# Antibody contacts with a TfoX N-terminal domain

A tryptophan in a proline-rich loop was the landmark of this site on the TfoX N-terminal domain-containing protein from an unclassified Armatimonadota bacterium. The binder was an antibody Fv. All structures and outcomes here were predicted by computation, and none was measured experimentally.

Target sequence: MPNDKAQIEAWMAQMNAHTPVRTRAMFGGHGFYAGDIFFALADDNHLYFKVDDSNRADFESHGMEPFVPWPGAAPMGYYPLPTAILNDPEELGVWMDAAIAVAEANKKPARPRKKKA

Starting design: VH: EVKLEESGGGLVQPGGSMKLSCVASGFDLSDAIMNWVRQSPEKGLEWVAEIESKSEGYGTHYAESVKGRFTISRDDSKSSVYLQMNNLRPEDTGIYYCTRSIFGVLVYWGQGTLVTVSA VL: DIVLTQSPASLAVSLGQRATISCRASESVINPIADALNWFQQKPGQPPKLLIYSASARQSGVPARFSGSGSGTDFSLNIHPMEEDDIAMYFCQQSFSHPWTFGGGTKLEIK

Co-folded model of the target and the binder:
Amino acid sequence: MPNDKAQIEAWMAQMNAHTPVRTRAMFGGHGFYAGDIFFALADDNHLYFKVDDSNRADFESHGMEPFVPWPGAAPMGYYPLPTAILNDPEELGVWMDAAIAVAEANKKPARPRKKKA
Amino acid sequence: EVKLEESGGGLVQPGGSMKLSCVASGFDLSDAIMNWVRQSPEKGLEWVAEIESKSEGYGTHYAESVKGRFTISRDDSKSSVYLQMNNLRPEDTGIYYCTRSIFGVLVYWGQGTLVTVSA
Amino acid sequence: DIVLTQSPASLAVSLGQRATISCRASESVINPIADALNWFQQKPGQPPKLLIYSASARQSGVPARFSGSGSGTDFSLNIHPMEEDDIAMYFCQQSFSHPWTFGGGTKLEIK
Repeated sequence: MPNDKAQIEAWMAQMNAHTPVRTRAMFGGHGFYAGDIFFALADDNHLYFKVDDSNRADFESHGMEPFVPWPGAAPMGYYPLPTAILNDPEELGVWMDAAIAVAEANKKPARPRKKKA
Repeated sequence: EVKLEESGGGLVQPGGSMKLSCVASGFDLSDAIMNWVRQSPEKGLEWVAEIESKSEGYGTHYAESVKGRFTISRDDSKSSVYLQMNNLRPEDTGIYYCTRSIFGVLVYWGQGTLVTVSA
Repeated sequence: DIVLTQSPASLAVSLGQRATISCRASESVINPIADALNWFQQKPGQPPKLLIYSASARQSGVPARFSGSGSGTDFSLNIHPMEEDDIAMYFCQQSFSHPWTFGGGTKLEIK
């Protein structure tokens, strides 16, 4: 699902206030990285953070459900960031750190890029 | 229920032009990334072109084999996607499918329209 | 461009047995979200139909006898038990990067 460029820029400004974040257009949406750690994605003007058993309860306590990319698809390990958290810079930072840690612990091996000699 | 219905195929001579149409229903086209994919016995399935959603600015992408000859476009108010094909070659012959992609997965397909480029 | 090499090109399997179709990618298709390798079924006169996405996730309405496996560059589609309705062409597709590319296809028949 598409995202507004202005919305992407606003989220980037909010997150960069806490730690350096870069974005990359991908998959018809945007991915967000802290260093090499992919910890968030944007779809349909919603921001989703990486989740596993360590931080799922935080999202569920705000009534959030896992991201489903199209009707009938399996839920993914990403949950929408609650508006209350997005609008609280200190809490946003805490939730970013948790999502980055989850993503780092679950990081898939980097694909080796062999250059021909 | 998602439906994609292609039209506009037929017989055309090499060097000719043809415009394909795809009418979409069951979703808001303005939210969708849309593609054309063609199929021939010689080359199998081949992605041809993509047009991004409204909020992404309607950016377009093309397979190298069709760059400069084909133009993908959309009219969201008519729930339609188009493929203008110019300077057609025999190797452009095939069934042309309108598809919707989500995260690059070609999830929804139309029934296809046959394009035959022959003298 | 990512080249997808399917094998075998043609496969005949007895009813009730296992059919296994391989797809090898010329480079890894792991993205941060998933293995970006998908499987399609195509019956004569019909468009391709999505069976499996993200290497192993079954699309809604696809029977459980279809399963996908693999990671990185090497992927398989398994059909077990083989049924007459499964006679079709099967294609893999990568959704890792433009241009989207497909395998050459595997024709599956009853032995």

Numbering runs sequentially along each chain and follows no antibody scheme. Initially, both antibody chains surrounded target W70 and reached target F27. Each candidate was built on and compared with the template, the best design up to that point.

## 1. Heavy-chain F103M and G104D

In CDR-H3, F103 lay against target F27, F67 and P69, while G104 had no steady contact. With both mutations made, the binder was predicted to bind far better, and this became the template.

M103 kept those partners and added target M1 and M76, and D104 met target F27, although light-chain Y53 lost target A73. Flexible methionine may have fitted the hydrophobic patch more closely than a rigid ring, but neither mutation was tried alone.

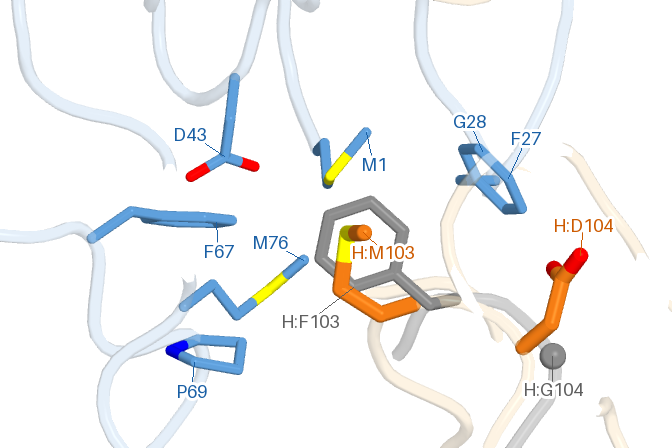
Heavy-chain F103M and G104D near target F27, F67, P69 and M76, with old side chains gray, new ones orange and target residues blue. Throughout, dashed lines are the polar contacts of just the one model drawn; the text follows the consensus of the predictions, so the two can differ.

## 2. Heavy-chain M103I, D104M and V107Y, light-chain P32S

M103 and D104 held the contacts just described, V107 touched target W70, and P32 in CDR-L1 rested on target M26 and F38. Given these mutations, the binder was expected to bind far worse.

No reliable complex emerged. Several hydrophobic contacts were altered at once, so the cause could not be singled out.

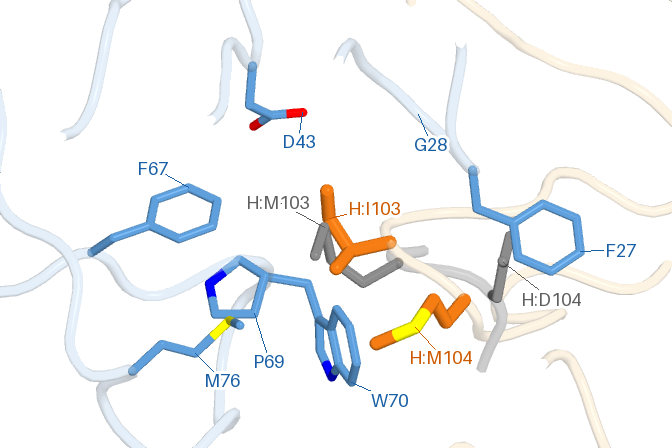
Heavy-chain M103I and D104M near target F27, F67, P69 and M76.

## 3. Heavy-chain I33L, S55I and I102M, light-chain Y53L

I33 touched target G28, and I102 target P69 and W70. S55 met target P2 and N3, hydrogen-bonding to the N3 backbone. Framework Y53 lay against target W70 and hydrogen-bonded to the target A74 backbone. The variant showed a large predicted affinity loss.

Its placement was uncertain. Removing two hydrogen-bonding hydroxyls may have contributed.

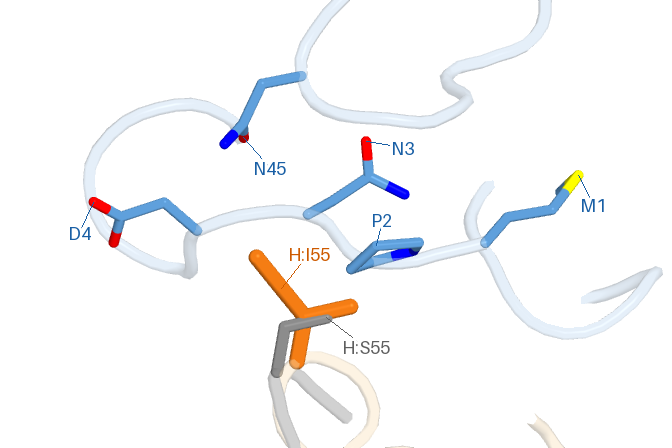
Heavy-chain S55I, laid onto the earlier design's pose, near target P2, N3 and D4.

## 4. Heavy-chain I102A and light-chain P32L

I102 covered target P69 and W70, and P32 covered target M26 and F38. With both replaced, predicted binding was far worse.

The model found no dependable arrangement. Alanine offered less hydrophobic surface and leucine lacked proline's backbone constraint, and either could have mattered.

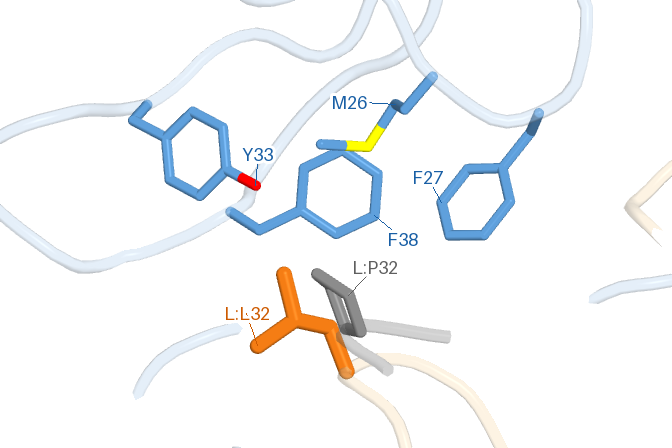
Light-chain P32L near target M26, F27 and F38.

## 5. Heavy-chain G57D

G57 in CDR-H2 made no lasting target contact. Given aspartate, the binder was expected to bind about as well, and the template stayed.

D57 made no lasting contact either, which probably explained the indifference.

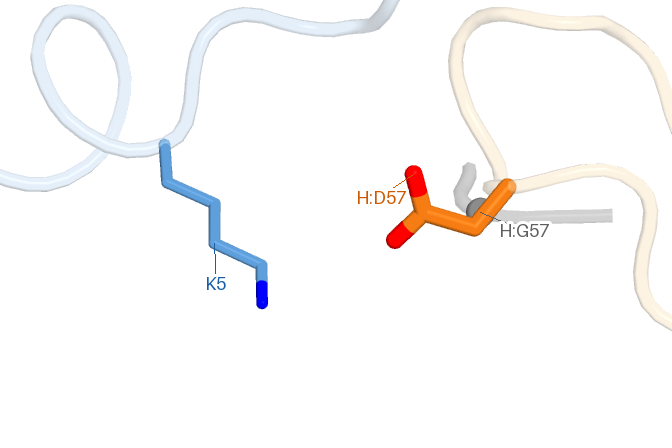
Heavy-chain G57D near target K5.

## 6. Light-chain P32L

Here P32, the partner of target M26 and F38, was changed alone. The predicted result was a large affinity loss.

No trustworthy pose remained. Proline probably shaped CDR-L1 for this patch, or fitted where leucine could not. This mutation was enough to account for candidate 4, leaving the effect of heavy-chain I102A unknown.

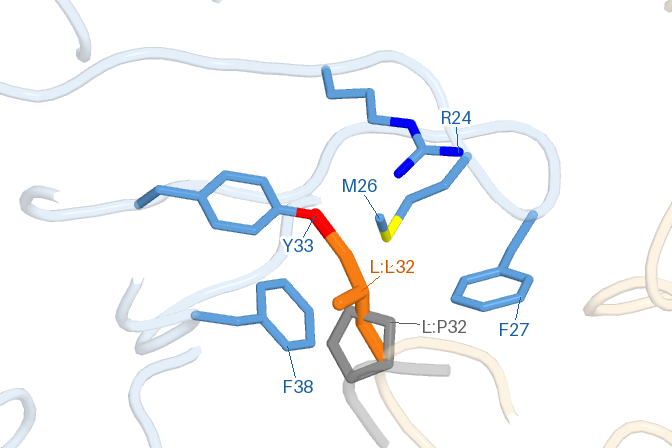
Light-chain P32L near target M26, F27, Y33 and F38.

## 7. Heavy-chain I33V

I33 in CDR-H1 rested against target G28. When it was shortened to valine, the binder was predicted to bind worse.

V33 only grazed G28. Heavy-chain E56 gained a hydrogen bond to that glycine's backbone, but in this setting it apparently did not offset the lost packing.

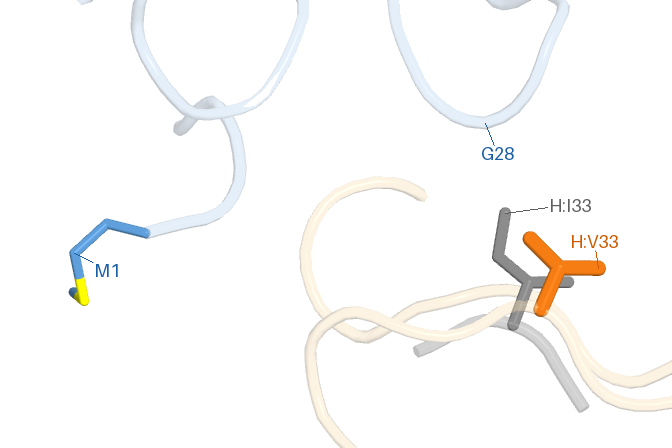
Heavy-chain I33V near target M1 and G28.

## 8. Light-chain Y53K and S60T

Y53 engaged target W70 and the A74 backbone, while S60 in CDR-L2 touched target G72. Given both mutations, the binder was expected to bind far worse.

It could not be placed with confidence. Charged lysine was plausibly a poor substitute for a ring beside tryptophan, although threonine might also have crowded the loop.

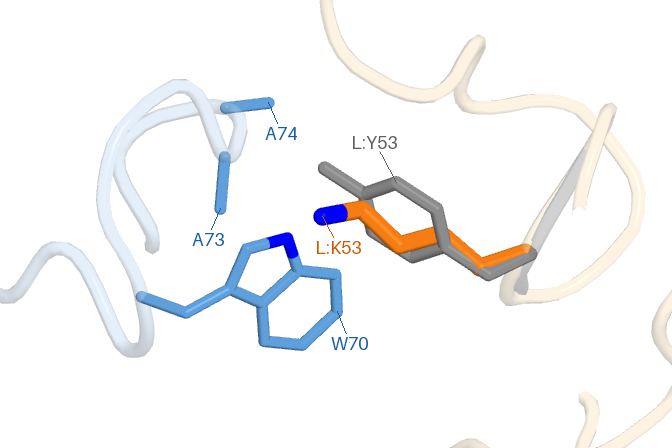
Light-chain Y53K, laid onto the earlier design's pose, near target W70, A73 and A74.

## 9. Heavy-chain E56N

E56 in CDR-H2 leaned on target G28. The asparagine variant brought a predicted affinity gain and became the template.

N56 hydrogen-bonded to the G28 backbone. Glycine leaves its backbone accessible, and a short, neutral amide probably suited it better than a longer, charged side chain.

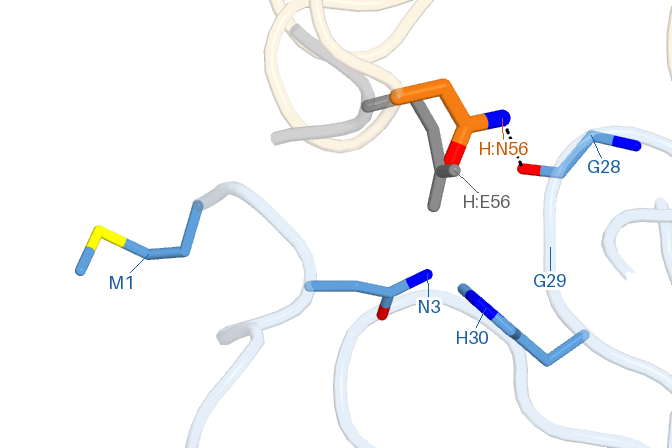
Heavy-chain E56N near target G28, G29 and H30.

## 10. Heavy-chain G57D and light-chain A57N

Neither old residue touched the target consistently. With both mutated, the binder was predicted to bind about equally well, and the template was retained.

D57 formed a salt bridge with target K5, and N57 in CDR-L2 brushed target A74. Peripheral ion pairs compete with water, which may explain the lack of benefit.

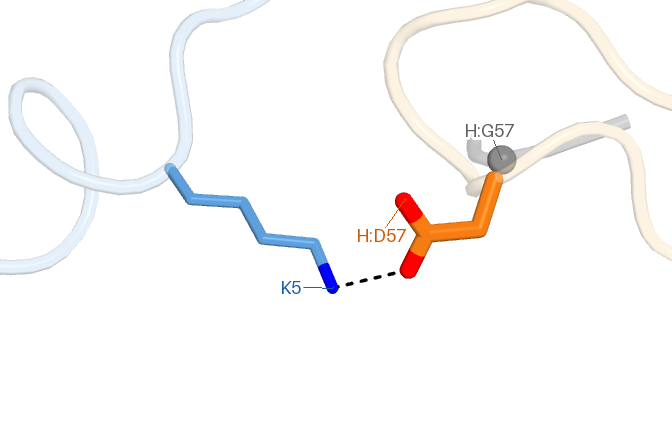
Heavy-chain G57D near target K5.

## 11. Heavy-chain L29F

L29 in CDR-H1 had no steady partner on the target. Given phenylalanine, the binder was expected to bind much as before, so the template stood.

F29 also stayed clear of the target, and its bulk seemed to be tolerated.

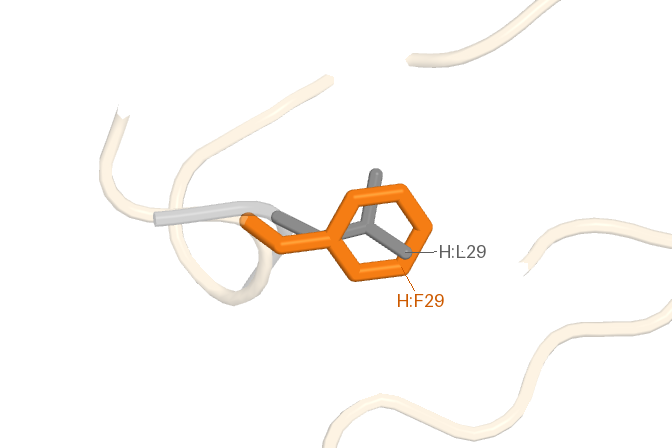
Heavy-chain L29F, with no target residue close enough to be drawn.

## 12. Heavy-chain I33V, E52Q and G57D, light-chain A57N

Of the old residues, only I33 had a steady contact, with target G28. The combination gave a predicted affinity gain and became the template.

The new contacts were all faint: V33 and Q52 with target G28, D57 with target K5, and N57 with target A74. They did not explain the gain. I33V had been unfavorable on an earlier template and the two position-57 mutations neutral, so removing the E52 charge may have helped, but E52Q was never isolated.

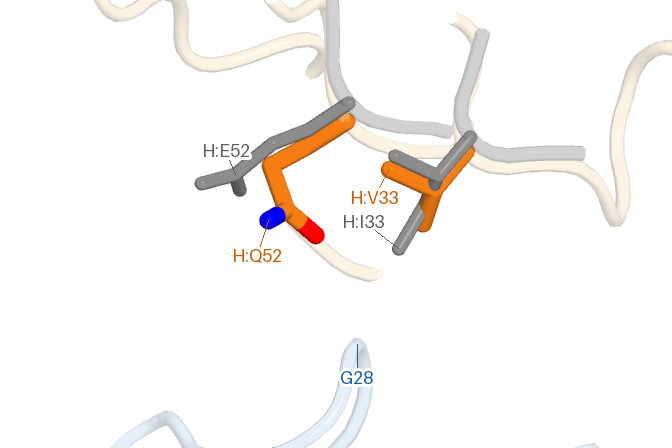
Heavy-chain I33V and E52Q near target G28.

## 13. Heavy-chain V105F, light-chain I30D, Y53F and N57M

V105 touched target W70, and Y53 held target W70, A73 and the A74 backbone. I30 skimmed target K108 and P109, and N57 skimmed target A74. With all four replaced, predicted binding was far worse.

No convincing complex formed in the model. Losing the tyrosine hydroxyl and crowding W70 with a larger residue at 105 were both possible causes.

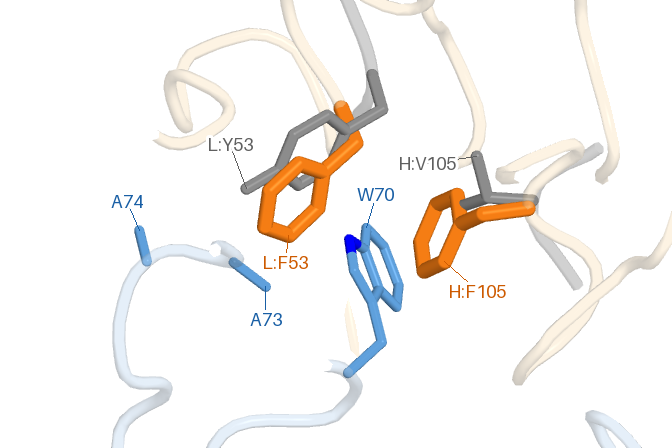
Light-chain Y53F and heavy-chain V105F near target W70, A73 and A74.

## 14. Heavy-chain S53T

This CDR-H2 serine made only glancing contact with target G28. Given threonine, the binder was expected to bind about the same, and the template was unchanged.

T53 was just as marginal, so its extra methyl apparently added little.

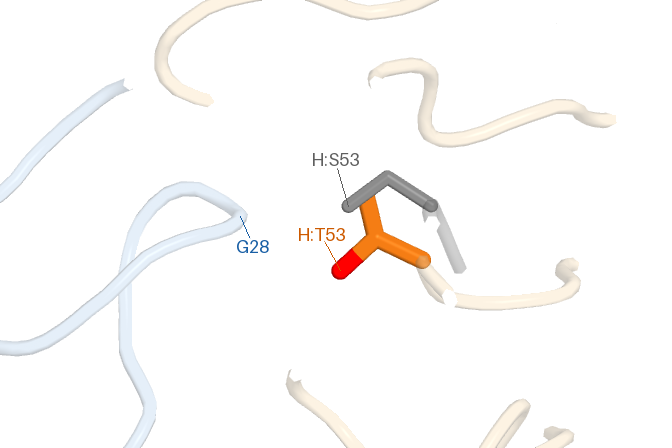
Heavy-chain S53T near target G28.

## 15. Heavy-chain S55Y

In this template, S55 lay against target D4. The tyrosine variant was near parity in predicted affinity and was not carried forward.

Y55 kept D4 and both touched and hydrogen-bonded to target D44, while light-chain E27 gained a salt bridge with target R111. These polar contacts may have merely replaced interactions with water.

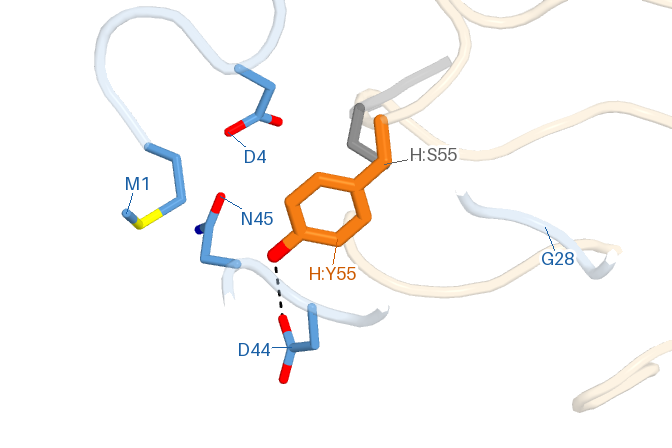
Heavy-chain S55Y near target D4 and D44.

## 16. Light-chain S28D and Y53W

S28 in CDR-L1 grazed target P112, and Y53 met target W70 and A73 while hydrogen-bonding to the A74 backbone. With both mutations made, the binder was predicted to bind far worse.

D28 touched target R111. W53 lay against target W70, A73 and A74 but lacked the hydrogen bond, and light-chain P32 lost target M26. The missing bond was a plausible cause, though S28D could have disturbed CDR-L1.

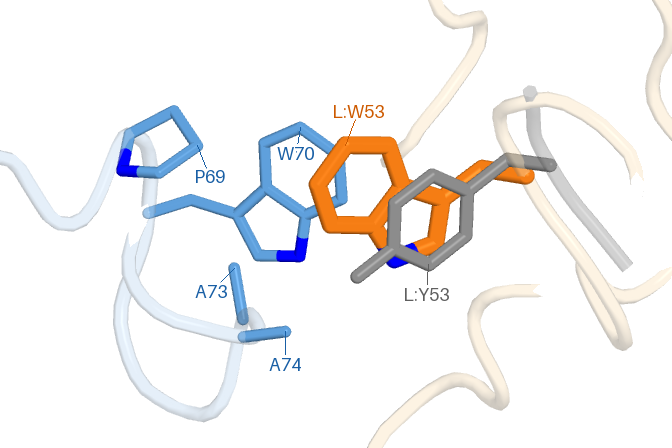
Light-chain Y53W near target P69, W70, A73 and A74.

## What the target favored

Candidate 12 was the best overall, with a confidently modelled interface and far better predicted binding than the start. It carried heavy-chain I33V, E52Q, F103M, G104D, E56N and G57D, plus light-chain A57N.

Final design: VH: EVKLEESGGGLVQPGGSMKLSCVASGFDLSDAVMNWVRQSPEKGLEWVAEIQSKSNDYGTHYAESVKGRFTISRDDSKSSVYLQMNNLRPEDTGIYYCTRSIMDVLVYWGQGTLVTVSA VL: DIVLTQSPASLAVSLGQRATISCRASESVINPIADALNWFQQKPGQPPKLLIYSASNRQSGVPARFSGSGSGTDFSLNIHPMEEDDIAMYFCQQSFSHPWTFGGGTKLEIK

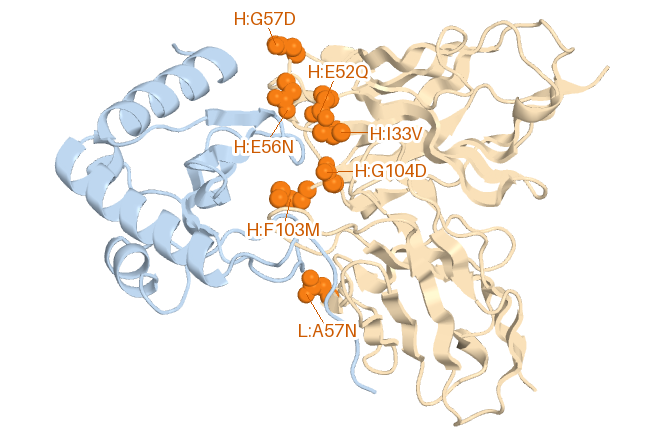
The final complex, with the target pale blue, the binder pale orange and side chains that differ from the start as orange spheres.

The predictions favored aliphatic side chains around target W70, supplied by heavy-chain I102, V105 and V107, along with a hydrogen bond from light-chain Q59. Light-chain 53 appeared to need tyrosine's ring and hydroxyl together. Every candidate replacing it fared far worse, though each also carried other mutations.

At target F27, F67, P69 and M76, the predictions favored heavy-chain methionine at 103 paired with aspartate at 104. Light-chain P32 and I33 covered the neighboring hydrophobic patch around target F38. The target G28 backbone suited a short amide at heavy-chain 56, and light-chain D35 supplied a salt bridge to target K108.

The predictions argued against replacing light-chain P32, removing the light-chain Y53 hydroxyl, shortening heavy-chain I33 on its own, or altering several core contacts at once. Extra polar contacts to target K5 or D44 brought no clear predicted benefit.